# Designing a Minibinder against a DUF6511 Domain-Containing Protein

The target is a DUF6511 domain-containing protein from Phyllobacteriaceae, and the sequence used here may be only one domain of it. The binder is a 66-residue minibinder built from three helices.

Target sequence: MRAAITRFNDAVCACCGRTATGFGYAPKAGQPIAWVCDDEGCLQVAKNSYALKQDEFTRCESRAAGRGGEEGGAFLDSIGETDLAKLTPDQWFEFCRRIVAGYRKGLIDELQNEAPF

Starting design: MSEDEFVLAFRVALTVLSRRLRRSGSASLRRALRSLEVNWERTYREGNVSERTFRRERAEIRAVLQ

In silico complex, binder last:
Amino acid sequence: MRAAITRFNDAVCACCGRTATGFGYAPKAGQPIAWVCDDEGCLQVAKNSYALKQDEFTRCESRAAGRGGEEGGAFLDSIGETDLAKLTPDQWFEFCRRIVAGYRKGLIDELQNEAPF
Amino acid sequence: MSEDEFVLAFRVALTVLSRRLRRSGSASLRRALRSLEVNWERTYREGNVSERTFRRERAEIRAVLQ
Repeated sequence: MRAAITRFNDAVCACCGRTATGFGYAPKAGQPIAWVCDDEGCLQVAKNSYALKQDEFTRCESRAAGRGGEEGGAFLDSIGETDLAKLTPDQWFEFCRRIVAGYRKGLIDELQNEAPF
Repeated sequence: MSEDEFVLAFRVALTVLSRRLRRSGSASLRRALRSLEVNWERTYREGNVSERTFRRERAEIRAVLQ
């Protein structure tokens, strides 16, 4: 998976991909800022996201995408439907919500395990 | 849901289906990718994503289906 998150973009949270809210982390003035959303989990792991090389971050995203896919699949199982074309608009929105929630949780968990020490 | 969240969900779904298609190449997986495109078009038609974002992500599905 190509990384969906641009970590030094003031519109995008570097930790979960949600819209950033104007908070950020940089190790010192003049360095690019890892912008974050208002989720406490994202604020707590912003330094870890900053410290990762791009290829390391992309691997974290890829594992998080797997977690998102598991949540989306669990939703499809819960309604007994495997054909995306048959989803109602409400079911499509819930499928997307489950994928996003699983991805965000998975990425925060990955970043919590990437302490800079 | 915001535009960024729809894009994220779409990219996750495309990635999962694309990996499975490469391993098996089945007609059912190709049908699932076409169904993903249909739902993406509905998302655009309902005003949830911009035309630029819609066209960009649709091109990604079509590239996988080639």

All structures and outcomes below are computed, not measured; they are plausible predictions that no experiment has checked.

The site on the target is mostly helical. Its greasy part includes Leu84, Trp92, Phe93, Phe95, Ile99, Val100 and Tyr103, with the small residues Ala65, Gly66 and Gly69 nearby. Around this lie several positive charges, among them Arg2, Arg97 and Arg104. In the starting model, helix 1 of the binder supplies much of the contact: Phe6 sits against the target's Phe93, Leu8 against Val100 and Tyr103, and Val12 against Ala65 and Ile99, while Glu5 forms a salt bridge with Arg104. Helix 2 places Leu36 and Asn39 on Trp92, and Glu60 in helix 3 pairs with Arg2.

Each step applies one or more substitutions to the template, the best design so far. A variant replaces the template only if it is predicted to be better.

## 1. Leucine 17 to glutamine, arginine 19 to isoleucine

This step makes two substitutions in helix 1: leucine 17 to glutamine and arginine 19 to isoleucine. By the calculation they are neutral, and the template stays as it is. Leu17 only grazes the target's Leu84, and Gln17 does the same. Arg19 has slight contact with Ser62 and Ala65, which Ile19 does not keep. Both positions probably contribute little here, so changing their polarity matters little.

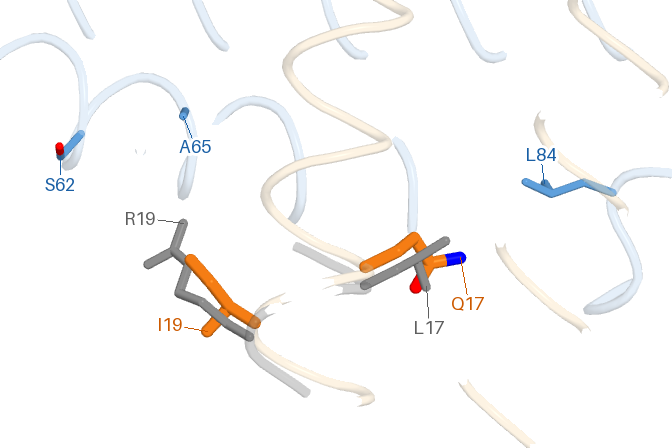
Leucine 17 to glutamine and arginine 19 to isoleucine, with the old side chains gray, the new ones orange, and the target's Ser62, Ala65 and Leu84 blue. Each close-up shows one of several predicted models, with close polar atoms joined by dashes; the text goes by what most predictions agree on, which may be fewer bonds.

## 2. Valine 12 to phenylalanine, asparagine 39 to glutamate

Here valine 12 in helix 1 becomes phenylalanine and asparagine 39 in helix 2 becomes glutamate. The pair is disfavored by the calculation, so the template is kept. In the template, Val12 rests on the target's Ala65 and Ile99, and Asn39 on Trp92. The variant's placement is too uncertain for its new contacts to be read. Phenylalanine may simply be too large for the space valine fills, but the step cannot separate the two substitutions.

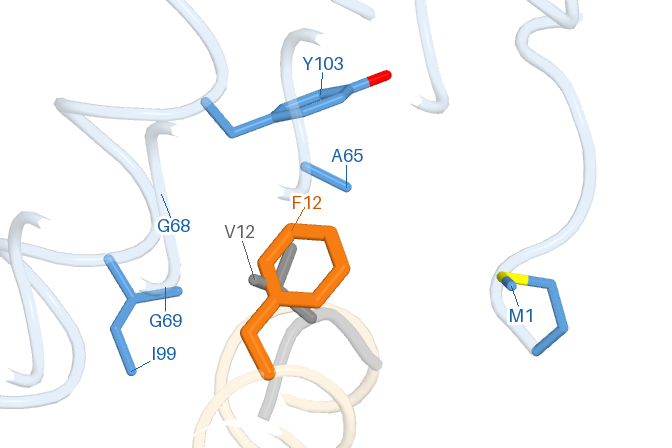
Valine 12 to phenylalanine, with the target's Met1, Ala65, Gly68, Gly69, Ile99 and Tyr103.

## 3. Alanine 32 to isoleucine, asparagine 39 to phenylalanine

Two helix 2 substitutions come together: alanine 32 to isoleucine and asparagine 39 to phenylalanine. The variant is less likely to bind, by the model, and is not carried forward. Ala32 touches the target's Leu84 only lightly, whereas Asn39 lies against Trp92. Again the model gives no reliable position for the new side chains. One possible reason is that phenylalanine gives up the polar group of Asn39, though isoleucine 32 could equally be at fault.

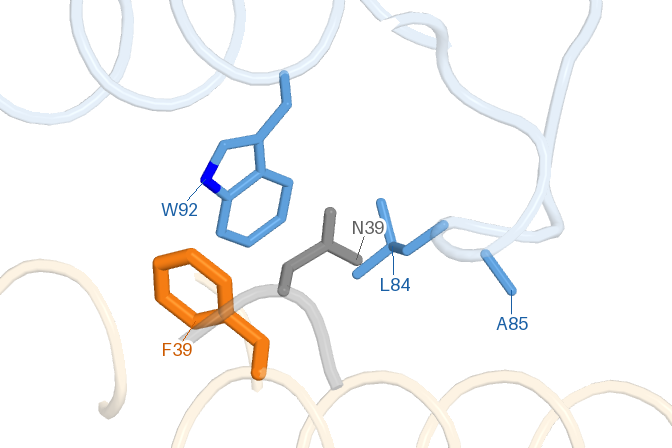
Asparagine 39 to phenylalanine, with the target's Leu84, Ala85 and Trp92.

## 4. Aspartate 4 to glutamate, asparagine 48 to histidine

This step lengthens an acid in helix 1, aspartate 4 to glutamate, and changes a loop residue, asparagine 48 to histidine. The calculation favors the pair, which becomes the new template. Residue 4 stays at the margin: Asp4 brushes the target's Gly17 and Thr19, and Glu4 only Thr19. Residue 48 changes more, from slight contact with Phe93 to firm packing against it. An aromatic ring beside another is a likely source of the gain, although the two substitutions are not tested apart.

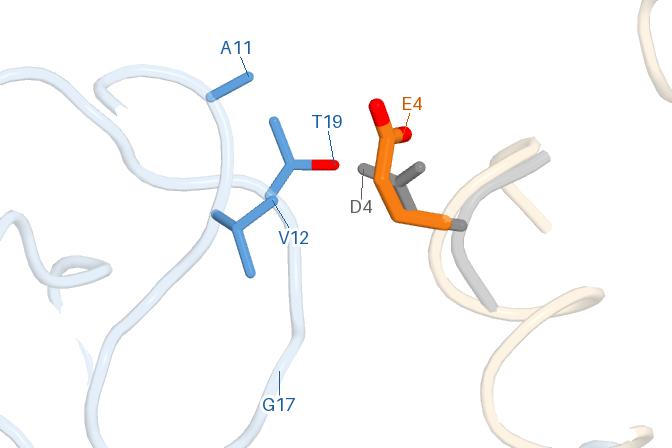
Aspartate 4 to glutamate, with the target's Ala11, Val12, Gly17 and Thr19.

## 5. Arginine 19 to serine, arginine 42 to glutamine

Two arginines are replaced, arginine 19 in helix 1 by serine and arginine 42 in helix 2 by glutamine. The model sees no real difference, and the template is unchanged. This is surprising from the contacts alone. Arg19 hydrogen bonds with the target's Ser62, and Arg42 hydrogen bonds to the backbone of Leu87 while lying on Pro89; neither replacement holds a steady contact. The contacts do not explain why their loss costs nothing.

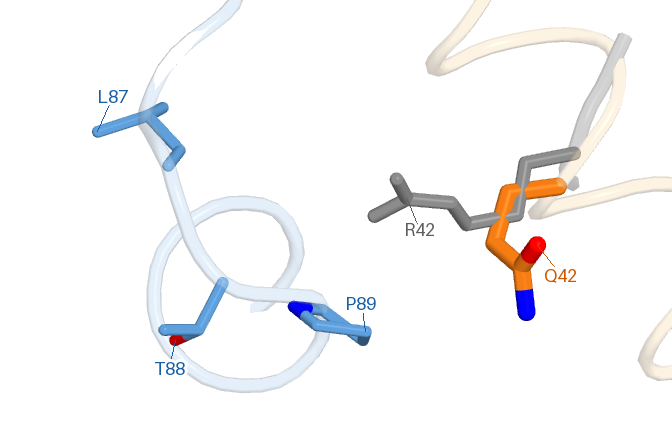
Arginine 42 to glutamine, with the target's Leu87, Thr88 and Pro89.

## 6. Serine 2 to valine, glutamate 5 to arginine, arginine 11 to proline

Three substitutions are made near the start of the binder: serine 2 to valine, glutamate 5 to arginine and arginine 11 to proline. Together they are strongly disfavored by the calculation, and the template stands. Ser2 has no steady contact to lose. Glu5 lies near the target's Arg18 and Val100, and Arg11 sits close to Arg2, a pairing of like charges. No dependable pose emerges for the variant. Proline fits poorly inside a helix and arginine 5 reverses a charge beside Arg18, so either may be responsible.

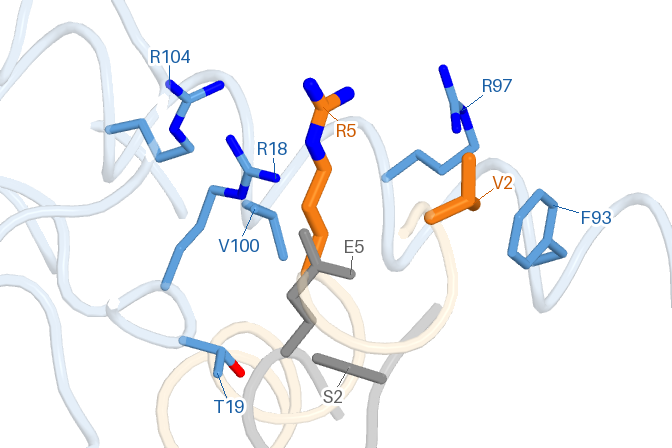
Glutamate 5 to arginine and serine 2 to valine, with the target's Arg18, Thr19, Phe93, Arg97, Val100 and Arg104.

## 7. Glutamate 4 to aspartate, glutamate 5 to glycine

In helix 1, glutamate 4 returns to aspartate and glutamate 5 becomes glycine. The variant is less likely to bind, by the model, and the template is retained. Asp4 makes light contact with the target's Ala11, Val12 and Gly17 in place of Thr19. Gly5 still brushes Val100 but no longer reaches Arg18, and Arg42 loses its hydrogen bond to the backbone of Leu87. Removing the negative charge at position 5 is a plausible cost, but the pair leaves this open.

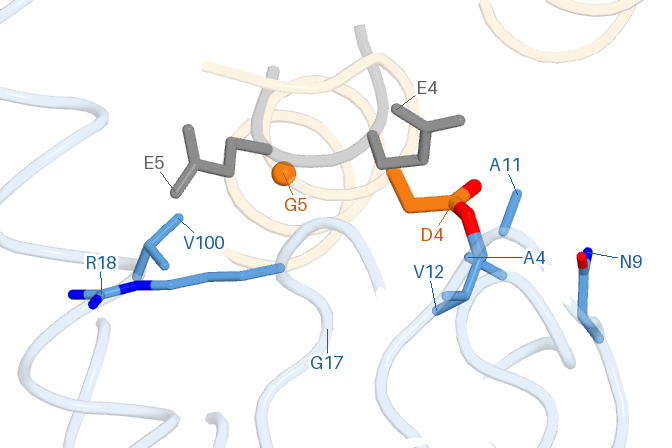
Glutamate 4 to aspartate and glutamate 5 to glycine, with the target's Ala4, Asn9, Ala11, Val12, Gly17, Arg18 and Val100.

## 8. Glutamate 5 to lysine

A single substitution is made in helix 1, glutamate 5 to lysine. It is strongly disfavored by the calculation, so the template keeps its glutamate. Because nothing else changes, the predicted loss belongs to this position. Glu5 sits by the target's Arg18 and Val100; where Lys5 would settle is unclear. The likely reason is charge: lysine puts a positive group where the target is already positive.

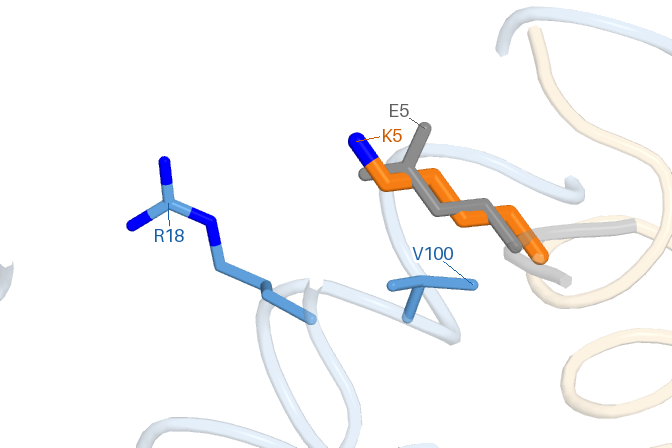
Glutamate 5 to lysine, with the target's Arg18 and Val100.

## 9. Arginine 11 to lysine, threonine 43 to lysine

Arginine 11 in helix 1 and threonine 43 in helix 2 both become lysine. The result is much less likely to bind, by the model, and the template does not change. Arg11 already lies near the target's Arg2, and lysine keeps that positive charge. Thr43 hydrogen bonds with Trp92. The pose of the variant is unresolved, so the fate of that bond is unknown. Replacing a small polar residue with a long charged one at position 43 may be the larger disturbance, but the pair does not prove it.

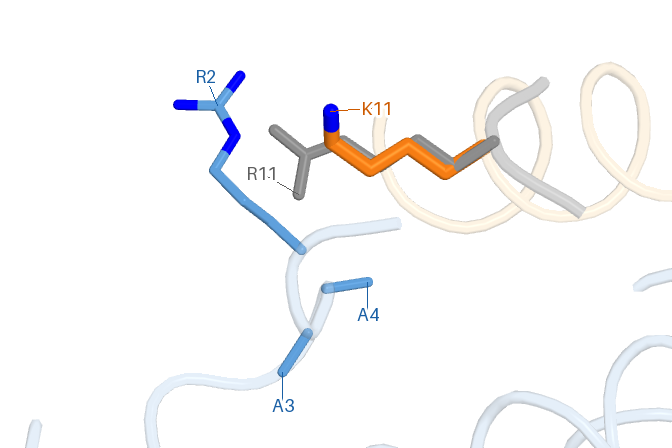
Arginine 11 to lysine, with the target's Arg2, Ala3 and Ala4.

## 10. Glutamate 4 to tyrosine, glutamate 5 to lysine, histidine 48 to tyrosine

This step joins glutamate 4 to tyrosine, glutamate 5 to lysine and histidine 48 to tyrosine. The calculation strongly disfavors the set, and the template remains. Glu4 only skims the target's Thr19, Glu5 lies near Arg18 and Val100, and His48 packs against Phe93. The variant's own contacts cannot be trusted. Lysine 5 is strongly disfavored by itself, so it may account for much of the loss; the two tyrosines cannot be judged from this step.

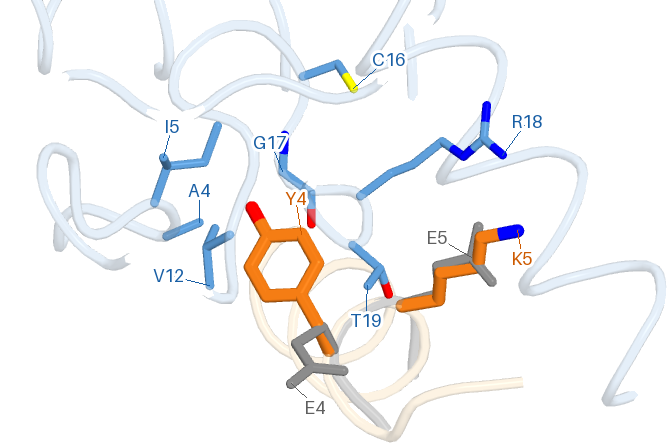
Glutamate 4 to tyrosine and glutamate 5 to lysine, with the variant laid onto the earlier design's pose and the target's Ala4, Ile5, Val12, Cys16, Gly17, Arg18 and Thr19.

## 11. Leucine 36 to phenylalanine, arginine 42 to lysine

Two helix 2 residues change, leucine 36 to phenylalanine and arginine 42 to lysine. The pair is disfavored by the calculation and is left behind. Phe36 still packs on the target's Trp92, as Leu36 does. Lys42 loses the hydrogen bond to the backbone of Leu87 and keeps only a light touch on Pro89. Elsewhere, Arg11 and Val16 gain contact with Arg2 and Gly69, while Leu8 and Val12 lose theirs with Val100 and Gly68. These mixed shifts do not single out a cause.

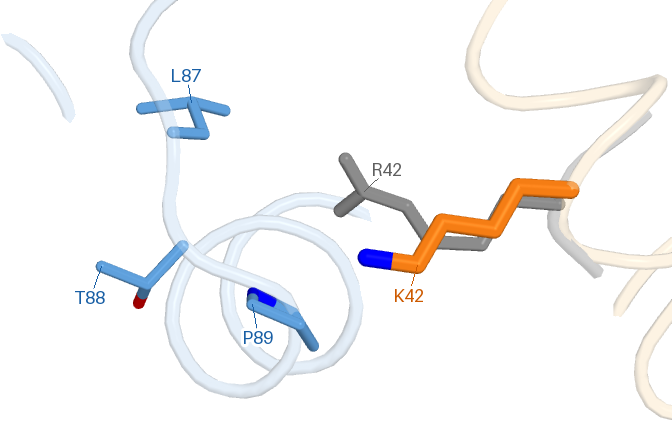
Arginine 42 to lysine, with the target's Leu87, Thr88 and Pro89.

## 12. Threonine 15 to asparagine, asparagine 39 to glutamine

Threonine 15 in helix 1 becomes asparagine, and asparagine 39 in helix 2 becomes glutamine. The variant is more likely to bind, by the model, and becomes the template. Asn15 packs on the target's Met1 just as Thr15 does. Gln39 stays on Trp92 and hydrogen bonds to the backbone of both Leu84 and Leu87, where Asn39 reaches only Leu84. Arg19 loses its bond with Ser62. The longer side chain at 39 probably helps, though asparagine 15 may share in the gain.

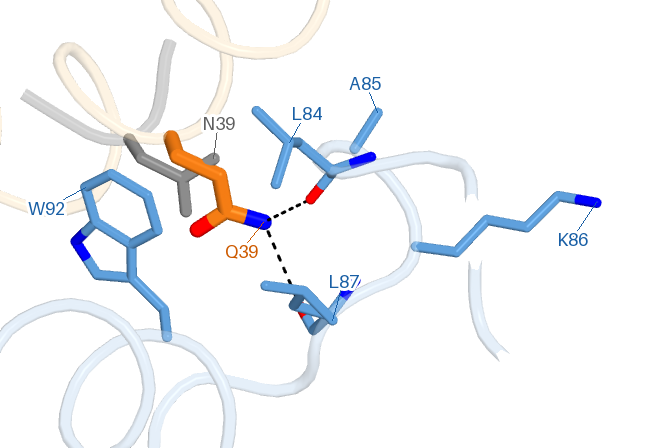
Asparagine 39 to glutamine, with the target's Leu84, Ala85, Lys86, Leu87 and Trp92.

## 13. Alanine 13 to leucine

The only substitution is alanine 13 to leucine, in helix 1. It is favored by the calculation and carried forward. Ala13 has no steady contact with the target, whereas Leu13 packs against Trp92, Phe95 and Ile99. Val16 also gains contact with Ala65, while Arg56 comes near Arg2, an approach of like charges. The natural inference is that a larger greasy side chain covers a greasy surface that alanine leaves unused.

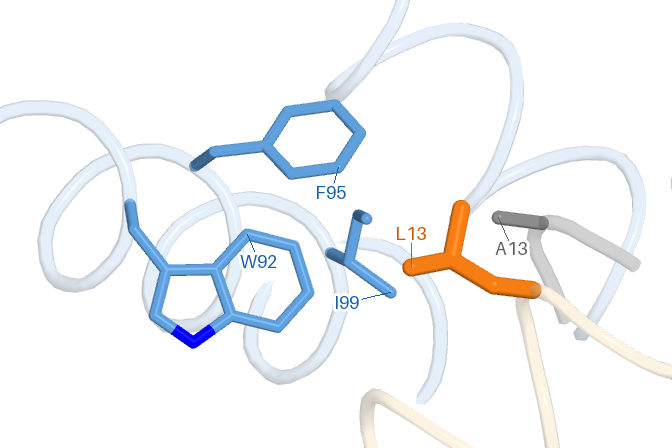
Alanine 13 to leucine, with the target's Trp92, Phe95 and Ile99.

## 14. Valine 16 to isoleucine, glutamine 39 to asparagine

Valine 16 in helix 1 becomes isoleucine, and glutamine 39 in helix 2 returns to asparagine. By the model this variant is less likely to bind, and the template holds. Ile16 touches the target's Ala65 and Gly69 only lightly, while Val16 packs on Ala65. Asn39 keeps Trp92 and the backbone of Leu84 but loses that of Leu87. Phe6 also loses Cys96, and Ser35 its hydrogen bond with Asp83. The shorter side chain at 39 may contribute, but isoleucine 16 is not ruled out.

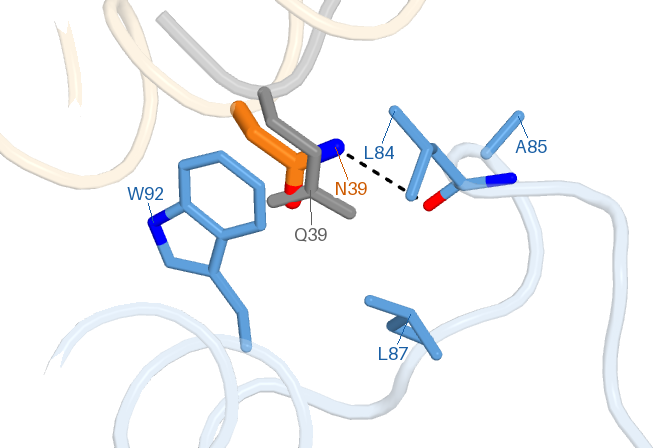
Glutamine 39 to asparagine, with the target's Leu84, Ala85, Leu87 and Trp92.

## 15. Phenylalanine 6 to leucine, valine 38 to glutamate, glutamate 46 to glycine

This step combines phenylalanine 6 to leucine in helix 1 with valine 38 to glutamate and glutamate 46 to glycine in helix 2. The calculation favors the trio, which becomes the template. Leu6 keeps the packing on the target's Phe93 and Cys96. Glu38 only grazes Ala85, which Val38 packs against, and Gly46 drops slight contacts with Pro89 and Phe93. Arg42 now hydrogen bonds to the backbone of Ala85 instead of Leu87. Nothing in these contacts clearly explains the gain.

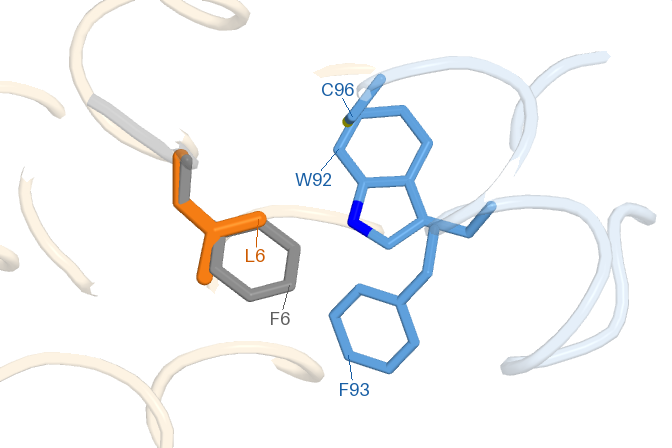
Phenylalanine 6 to leucine, with the target's Trp92, Phe93 and Cys96.

## 16. Glutamate 5 to aspartate, arginine 19 to tyrosine, glutamine 39 to asparagine

Glutamate 5 to aspartate and arginine 19 to tyrosine, both in helix 1, join glutamine 39 to asparagine in helix 2. The set is disfavored by the calculation, and the template is kept. Glu5 forms a salt bridge with the target's Arg104; Asp5 merely brushes Val100. Tyr19 loses the hydrogen bond to the backbone of Ser62, and Asn39 the one to the backbone of Leu87. Aspartate keeps the charge but is shorter, which may be why the salt bridge goes. The shares of the three remain unknown.

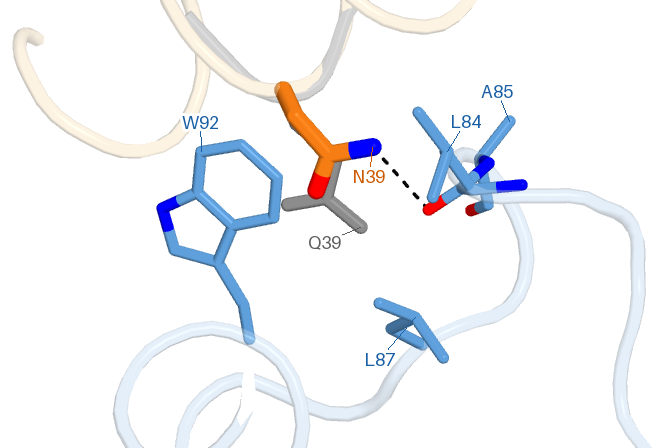
Glutamine 39 to asparagine, with the target's Leu84, Ala85, Leu87 and Trp92.

## 17. Leucine 17 to phenylalanine, glutamine 66 to serine

Leucine 17 in helix 1 becomes phenylalanine, and glutamine 66 in the closing loop becomes serine. The model rates the variant level with the template, which therefore stays. Phe17 packs on the target's Leu84, where Leu17 has no steady contact; residue 66 has none before or after. The added contact brings no predicted benefit, and the contacts do not show why.

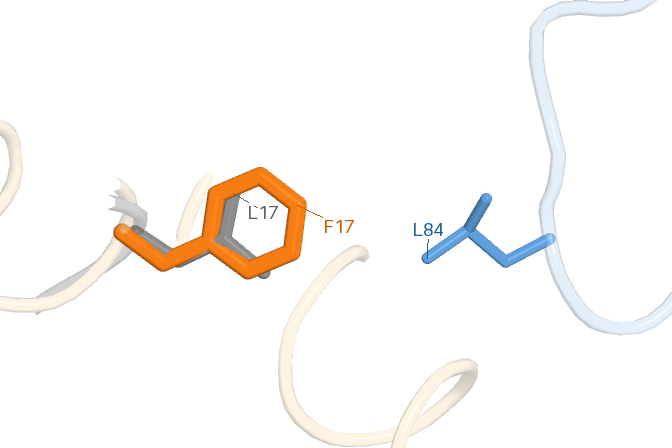
Leucine 17 to phenylalanine, with the target's Leu84.

## The final design

The best design is the template from step 15, predicted to be far better than the starting design.

Final design: MSEEELVLAFRVLLNVLSRRLRRSGSASLRRALRSLEEQWERTYRGGHVSERTFRRERAEIRAVLQ

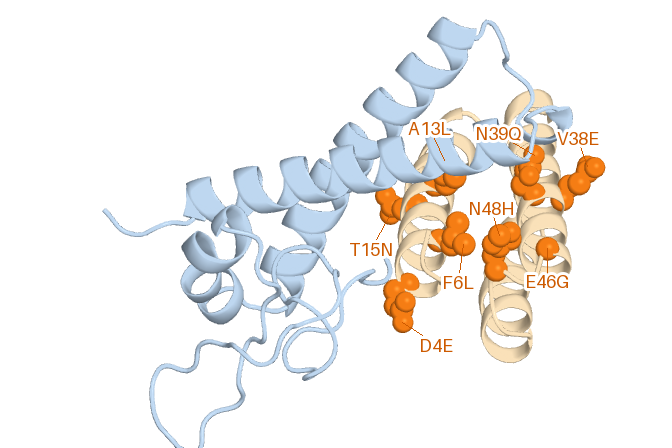
The whole final complex, with the target pale blue, the binder pale orange, and the side chains that differ from the start shown as orange spheres.

## What this target wants from a binder

The predictions favor a greasy face on helix 1, with a negative charge near its start. Position 13 gives the clearest positive lesson: leucine, tested alone, improves on alanine where it meets Trp92, Phe95 and Ile99. Leucine 6, Leu8 and Val12 extend this surface in the final model. Bigger is not always better, since phenylalanine 12 and isoleucine 16 both appear in disfavored pairs.

Position 5 calls for glutamate, close to Arg18 and Arg104. Lysine alone is strongly disfavored, and arginine, glycine and aspartate all occur in disfavored combinations. Positive charge is the thing to avoid here.

On helix 2, position 39 seems to want a polar side chain long enough to reach the backbone of Leu84 and Leu87 while lying on Trp92. Glutamine arrives in a favored pair, and both returns to asparagine are disfavored, though always alongside other substitutions. Leucine 36 and Thr43 also meet Trp92, and the replacements tried there do not help. In the loop, histidine 48 against Phe93 looks useful, with the same caution about its partner.

Positions 17 and 66 tolerate the changes tried. Arginine 19 accepts isoleucine or serine in neutral pairs, and Arg42 accepts glutamine in one of them. A visible contact is therefore not always a valuable one, and the predictions favor spending effort first on positions 5, 13 and 39.